Substitutions in a minibinder against HybG

The target was the hydrogenase maturation factor HybG from Haemophilus influenzae.

Target sequence: MFRRSGQIVKIDENSLQLTTVDVCGVQREVNISLICTGNPADLLGKWVLVHVGFAMSVIDEDEAKKTQEALITMSQLEHEVGDFLGLNQK

Starting minibinder: PSVRALVRRSRRLIRRVERRNRRRGMSEAEVRRHVAGYREALRTFAAGGYKADLEEVIAALRRQL

Backbone model:
Amino acid sequence: MFRRSGQIVKIDENSLQLTTVDVCGVQREVNISLICTGNPADLLGKWVLVHVGFAMSVIDEDEAKKTQEALITMSQLEHEVGDFLGLNQK
Amino acid sequence: PSVRALVRRSRRLIRRVERRNRRRGMSEAEVRRHVAGYREALRTFAAGGYKADLEEVIAALRRQL
């Protein structure tokens, strides 16, 4: 479980490869080199799949919302599995 | 294909993208900055063994050509 959806909310005018992406209310610095085809400003407001600090693809809003809902569900499952396996034990 | 093979393919494509960008009038500094993200992605995904993500890098590079 390592790809997340988020919305590009800010374009870094000083770095053409970096943006701020809102992932379920948490803002992350994300590299857009893999999806940028010209003007980074054209990506503002777009939804993206993010993995390991990189935007992997542009997705539509409906797909993004479904992915976020699935991640919330999987986060709860991972907590329960982690307790069983001792991976995220607290 | 192995992680090593995917990285080799990606590096070859990066060189092709660099040549294309130069033909389009990008400065050497701009060319280097443009491919830096692809090189960082290769390093990250190769270290993690993320073959599917390496294939996405290859696809992204091919779209540049």

Every structure and outcome here reflects a computed picture of the interface, and none was measured in a laboratory.

Trial 1. With tyrosine in place of Phe45 and glutamate in place of Val57, the binder's predicted affinity fell steeply. Phe45 had rested against the target's Leu34, Val52, Phe54 and Met56, and Val57 against the same leucine. The variant could not be placed reliably. Bringing a hydroxyl and a charge to this nonpolar patch was probably costly, although the two effects could not be separated.

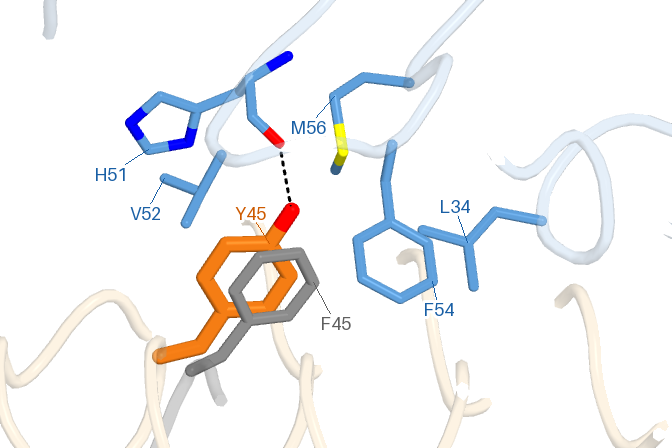
Tyrosine (orange) in place of the binder's Phe45 (gray), with target residues Leu34, His51, Val52, Phe54 and Met56 in blue. In every panel, a dashed line is a polar contact in that particular model; the text follows the consensus of the predictions, so the two can differ.

Trial 2. The starting design received histidine in place of Gly37, tryptophan in place of Ala41 and leucine in place of Tyr50, and came out far behind in the prediction. Gly37 had skimmed the target, Ala41 had fitted against target Leu34 and Phe54, and Tyr50 had lain on target His51 and Val52. No dependable complex emerged, perhaps because the closely approaching second helix had no room for rings at positions 37 and 41.

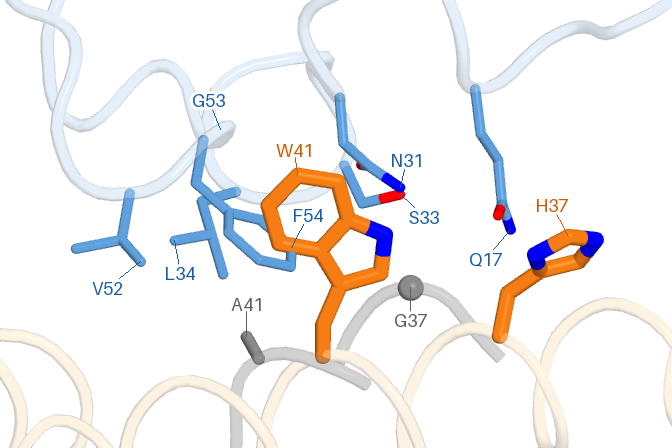
Tryptophan in place of Ala41 and histidine in place of Gly37, overlaid on the earlier pose near target Asn31, Ser33, Leu34 and Phe54.

Trial 3. Methionine in place of the binder's Arg33, together with glutamine in place of Phe45, weakened the modelled interaction. Position 33 lost its backbone hydrogen bond to target Gln17. Gln45 found a hydrogen bond to the backbone of target His51, but this was plausibly a poor exchange for the broad nonpolar contact of the ring.

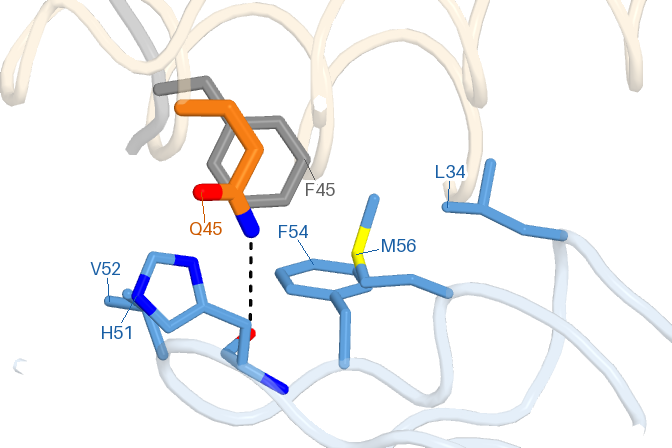
Glutamine in place of Phe45, among target Leu34, His51, Val52, Phe54 and Met56.

Trial 4. Phenylalanine in place of Arg33 sent the binder's computed binding down. The backbone bond to target Gln17 survived and the ring settled against target Leu16 and Gln17. Elsewhere, binder Tyr38 reached target Ser33 while binder Thr44 left target Phe54. The added packing may not have repaid the loss of a flexible, positively charged side chain.

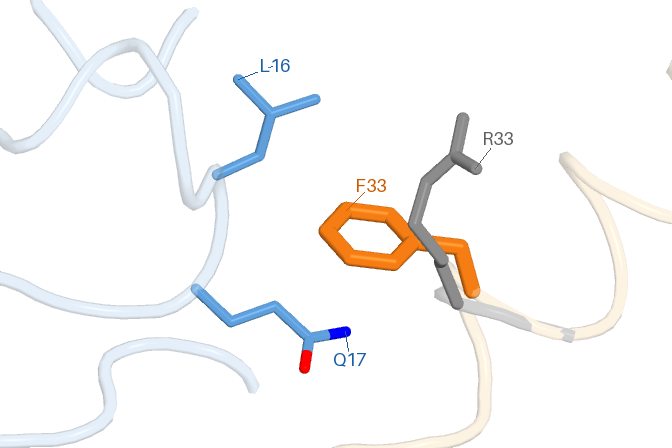
Phenylalanine in place of Arg33, beside target Leu16 and Gln17.

Trial 5. A binder with methionine in place of His34 came out behind in the prediction. The histidine had only grazed target Gln17, and the methionine found no lasting partner. Binder Ala41 also lost touch with target Leu34, which suggested a small, unfavorable shift of the second helix.

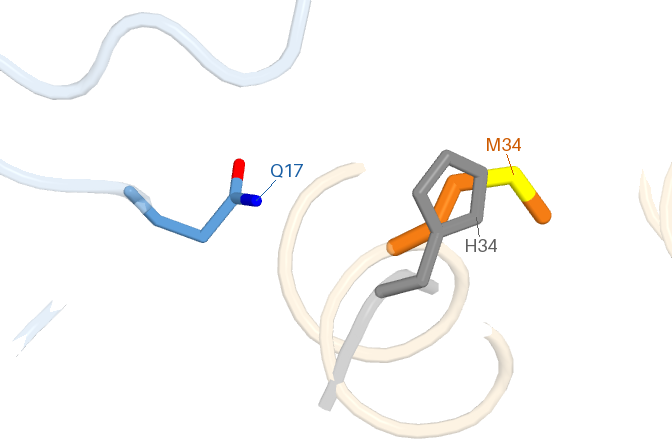
Methionine in place of His34, near target Gln17.

Trial 6. Glutamate in place of Asp53, on the binder's third helix, lowered predicted affinity. Both acids formed a salt bridge with target Arg3, hydrogen-bonded to target His51 and lay against that histidine and target Met56. The contact between binder Ala41 and target Leu34 disappeared, however, so accommodating the extra methylene may have disturbed the fit nearby.

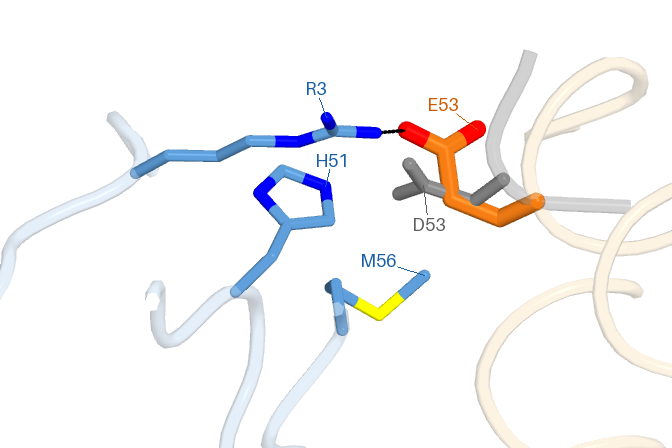
Glutamate in place of Asp53, with target Arg3, His51 and Met56.

Trial 7. When aspartate stood in place of Tyr50 in a binder loop, the modelled interaction got weaker. The short acid kept neither of the tyrosine's contacts, with target His51 and Val52. Binder Asp53 also drew away from target Met56, and binder Val57 from target Leu34, as though the loop had helped to seat the third helix.

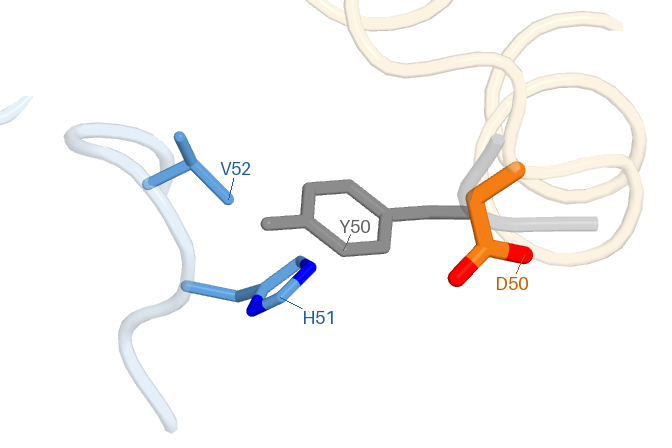
Aspartate in place of Tyr50, near target His51 and Val52.

Trial 8. Lysine in place of the binder's Arg33 left computed binding essentially unchanged. It preserved the backbone hydrogen bond to target Gln17, but so had phenylalanine, which pointed to charge or flexibility as the useful property. The starting sequence remained the best design so far.

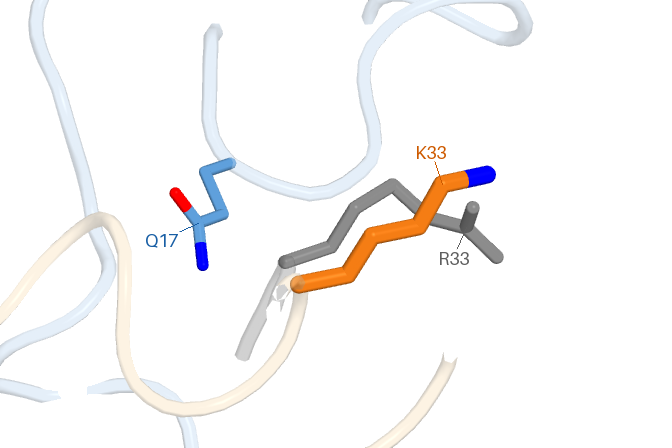
Lysine in place of Arg33, beside target Gln17.

Trial 9. The binder took aspartate in place of Ala41, asparagine in place of Asp53 and phenylalanine in place of Arg63, and predicted affinity fell sharply. No trustworthy arrangement was obtained. Judging from the earlier structure, Asp41 would have pressed a charge against target Leu34 and Phe54, while neutral Asn53 could not keep the salt bridge to target Arg3. Binder Arg63 had merely brushed the target.

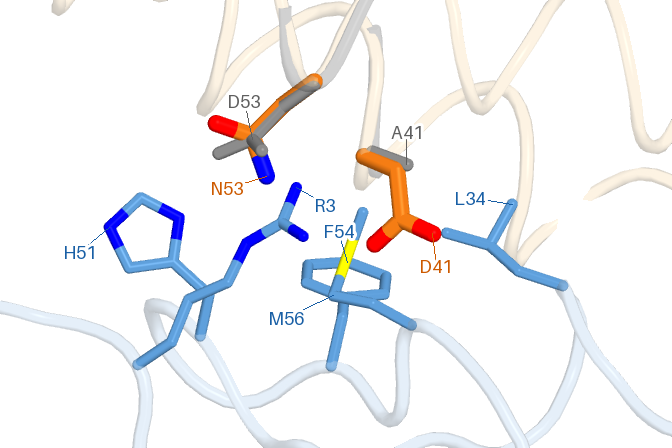
Asparagine in place of Asp53 and aspartate in place of Ala41, overlaid on the earlier pose with target Arg3, Leu34, His51, Phe54 and Met56.

Trial 10. Glutamine in place of the binder's Tyr38 strengthened the modelled interaction, and this variant became the best design so far. Whereas the tyrosine had leaned on target Leu34, the glutamine lay against target Ser33 and hydrogen-bonded to its backbone. A slender amide apparently suited this loop better than a ring.

The interface also rearranged. Binder His34 bonded to the backbone of target Cys36, binder Phe45 reached target His51, and binder Glu56 formed a salt bridge with target Arg3. Meanwhile the binder gave up the bond from Arg33 to target Gln17 and the packing of Tyr50.

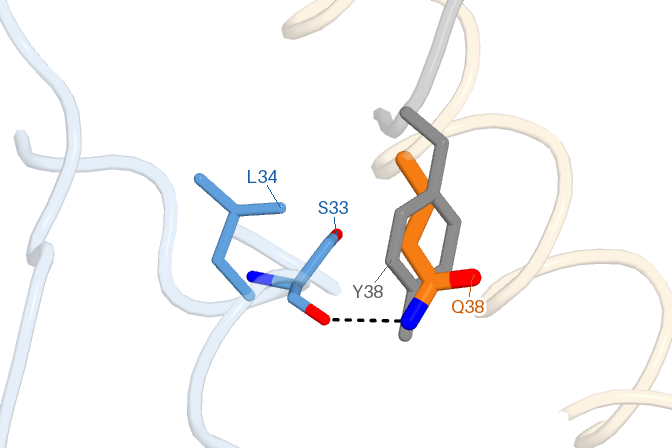
Glutamine in place of Tyr38, with target Ser33 and Leu34.

Trial 11. Tyrosine in place of Asn21 and aspartate in place of Ala41 put the binder far behind the Gln38 design in the prediction. It adopted a different pose, in which Asp41 met target Val52 and bonded to its backbone instead of resting on target Leu34 and Phe54. Position 21 made only glancing contact before and after, so the charge at position 41 was the likelier cause.

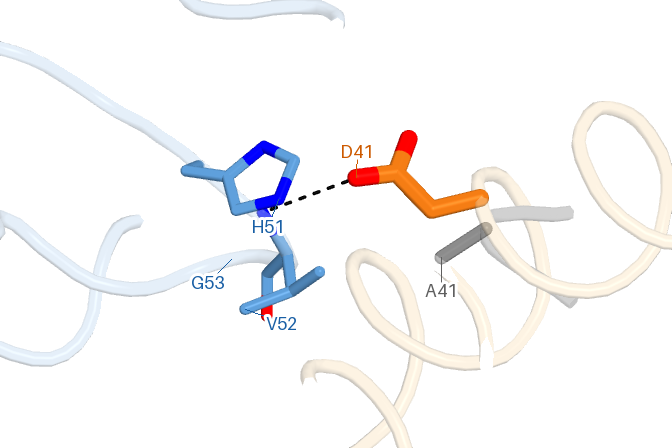
Aspartate in place of Ala41, with the earlier binder overlaid on the variant's pose near target His51, Val52 and Gly53.

Trial 12. With glycine in place of the binder's Glu40, predicted affinity held about level. The glutamate had scarcely reached target Asn31 and Phe54, and the glycine still grazed the latter, so there seemed little to lose. The substitution was not kept.

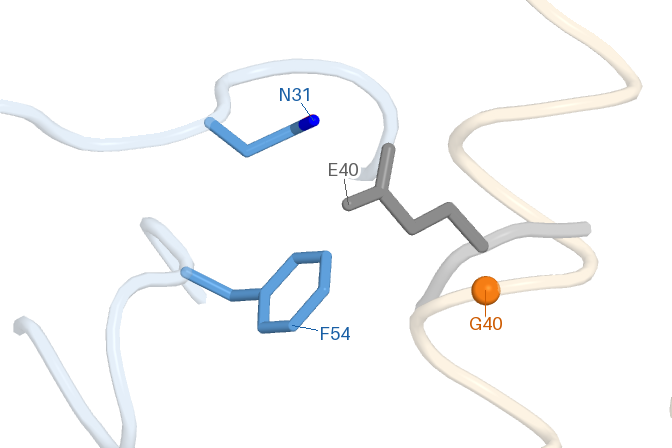
Glycine in place of Glu40, near target Asn31 and Phe54.

Trial 13. Methionine in place of His34 and aspartate in place of Glu56 raised the binder's computed binding, and both were carried forward. Met34 traded the histidine's hydrogen bonds to the target backbone for packing against target Leu16, Gln17, Ser33 and Cys36. Asp56 retained the salt bridge to target Arg3, and the backbones of binder Gly37 and Gln38 gained hydrogen bonds to target Ser33. The same methionine had been unfavorable in trial 5. The arrangement that came with Gln38 may have given it a surface to rest on, or the shorter acid may have supplied the gain.

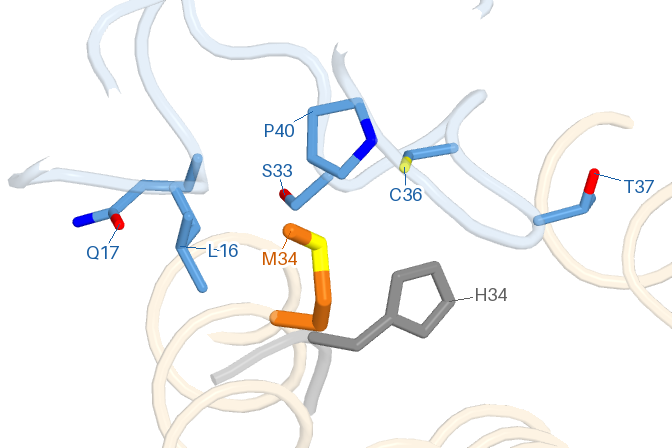
Methionine in place of His34, among target Leu16, Gln17, Ser33 and Cys36.

Trial 14. Given proline in place of Met26 and glycine in place of Glu40, the binder made a much weaker modelled interaction. In the best design so far, Met26 had lain on target Gly38 and Glu40 on target Phe54, but the variant's position was uncertain. Proline could have distorted its loop and glycine loosened its helix. The earlier tolerance of Gly40 cast suspicion on the proline, though Glu40 had since become more engaged.

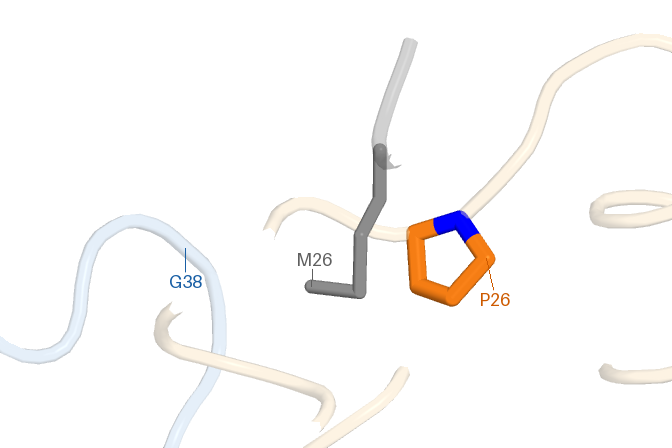
Proline in place of Met26, overlaid on the earlier pose beside target Gly38.

Trial 15. Arginine in place of the binder's Leu61 caused a large fall in predicted affinity. The leucine had nestled against target Leu34, and the variant had no reliable docked position. A long, charged side chain probably disrupted the nonpolar packing there, and possibly that between the binder's own helices.

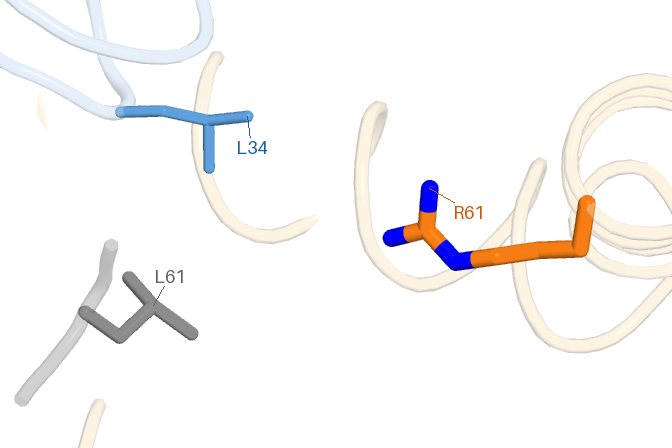
Arginine in place of Leu61, overlaid on the earlier pose beside target Leu34.

Trial 16. A binder carrying valine in place of Met26, phenylalanine in place of Glu30 and arginine in place of Gly48 came out ahead in the prediction and became the best design so far. Glu30 had touched only target Leu16, whereas Phe30 spread across target Leu16, Cys36, Gly38 and Pro40. Arg48 added contact with target Val52. Val26 largely withdrew from target Gly38, and binder Arg33 and Met34 surrendered some packing. An aromatic ring seemed well matched to these mostly nonpolar residues, but no substitution was tested alone.

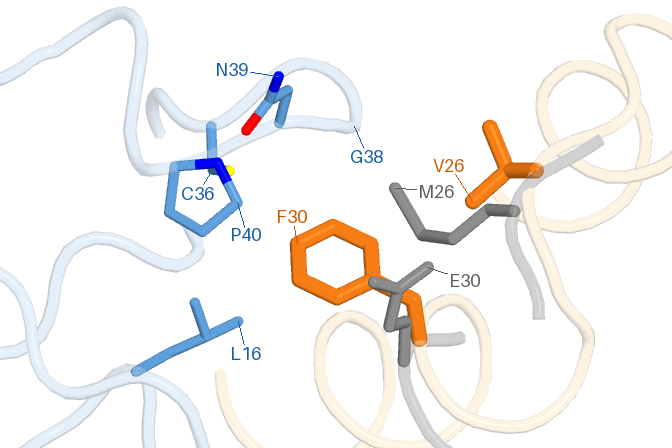
Phenylalanine in place of Glu30 and valine in place of Met26, with target Leu16, Cys36, Gly38 and Pro40.

Trial 17. With phenylalanine in place of Arg33 in this newer binder, computed binding went down. The arginine's hydrogen bond to the backbone of target Asn14 gave way to ring contact with target Leu16, and binder Ala60 reached target Leu34. As in trial 4, extra nonpolar contact appeared to be worth less here than a long, basic side chain.

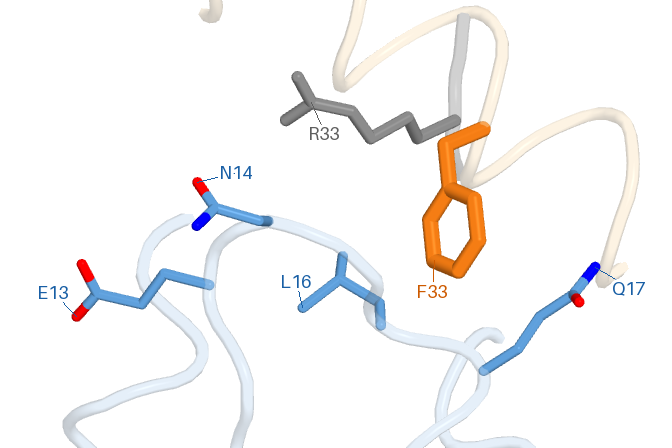
Phenylalanine in place of Arg33, near target Glu13, Asn14, Leu16 and Gln17.

Trial 18. Glycine in place of Phe30, isoleucine in place of Ala60 and glutamine in place of Arg63 together reduced the binder's predicted affinity. Gly30 lost all the ring's contacts, and Gln63 lacked the arginine's hydrogen bond to the backbone of target Met56. Ile60 did engage target Leu34 and Met56, but binder Leu61 left that leucine, and the hydrogen bonds around target Ser33 were reshuffled. The result was consistent with a useful role for Phe30 without isolating it.

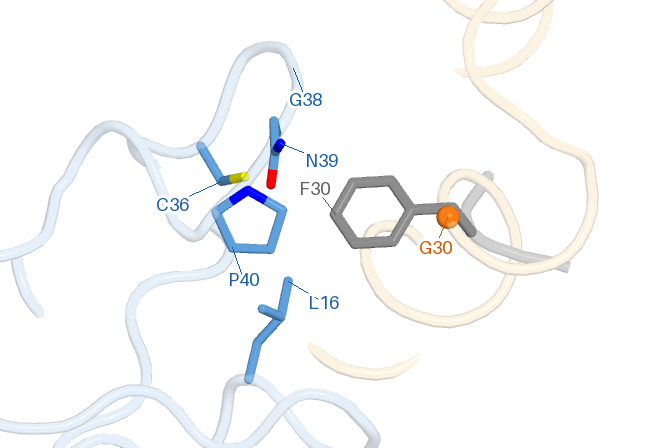
Glycine in place of Phe30, with target Leu16, Cys36, Gly38 and Pro40.

Trial 19. Tryptophan in place of the binder's Phe45 made the modelled interaction far weaker. Both rings touched target His51, Val52, Phe54 and Met56, so the contacts did not explain the loss. The larger indole may simply have fitted less well.

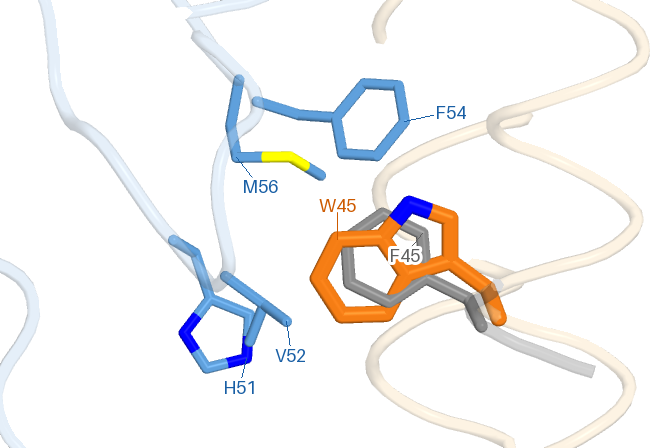
Tryptophan in place of Phe45, among target His51, Val52, Phe54 and Met56.

The best design overall came from trial 16, with Val26, Phe30, Met34, Gln38, Arg48 and Asp56 as its substitutions. It finished far ahead of the starting design in the prediction, and its interface was modelled with confidence.

Final minibinder: PSVRALVRRSRRLIRRVERRNRRRGVSEAFVRRMVAGQREALRTFAARGYKADLEDVIAALRRQL

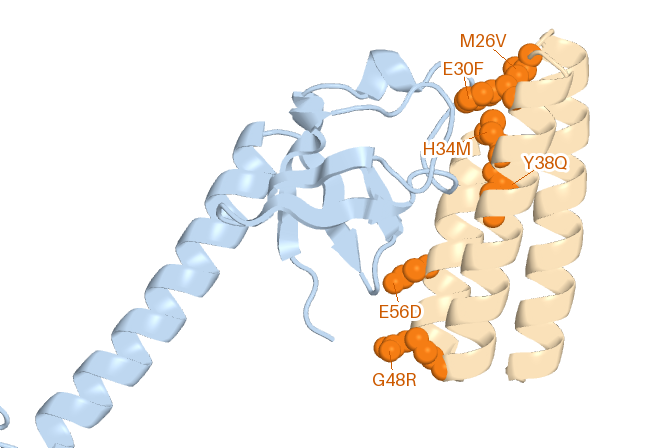
The final complex, with the target in pale blue, the binder in pale orange and the side chains that differ from the start as orange spheres.

Against HybG, the predictions favored a binder whose second and third helices covered the target's Leu34, Val52, Phe54 and Met56 with closely fitting nonpolar side chains: a small alanine at 41, phenylalanine at 45, and aliphatic residues at 57 and 61. They also favored designs that extended this packing toward target Leu16, with an aromatic ring at binder position 30 and, in suitable surroundings, methionine at 34.

Around that center, the preferred binder residues were polar. Glutamines at 38 and 64 bonded to the backbone at target Ser33, aspartates at 53 and 56 paired with target Arg3, and arginines at 33 and 63 reached the backbone of target Asn14 and Met56, respectively. The predictions argued against tryptophan at 45, arginine at 61, phenylalanine at 33, aspartate at 50 and a longer acid at 53. On the less direct evidence of combined substitutions, they also discouraged bulk at 37 and 41, charge at 41 and 57, polar groups at 45 and proline at 26.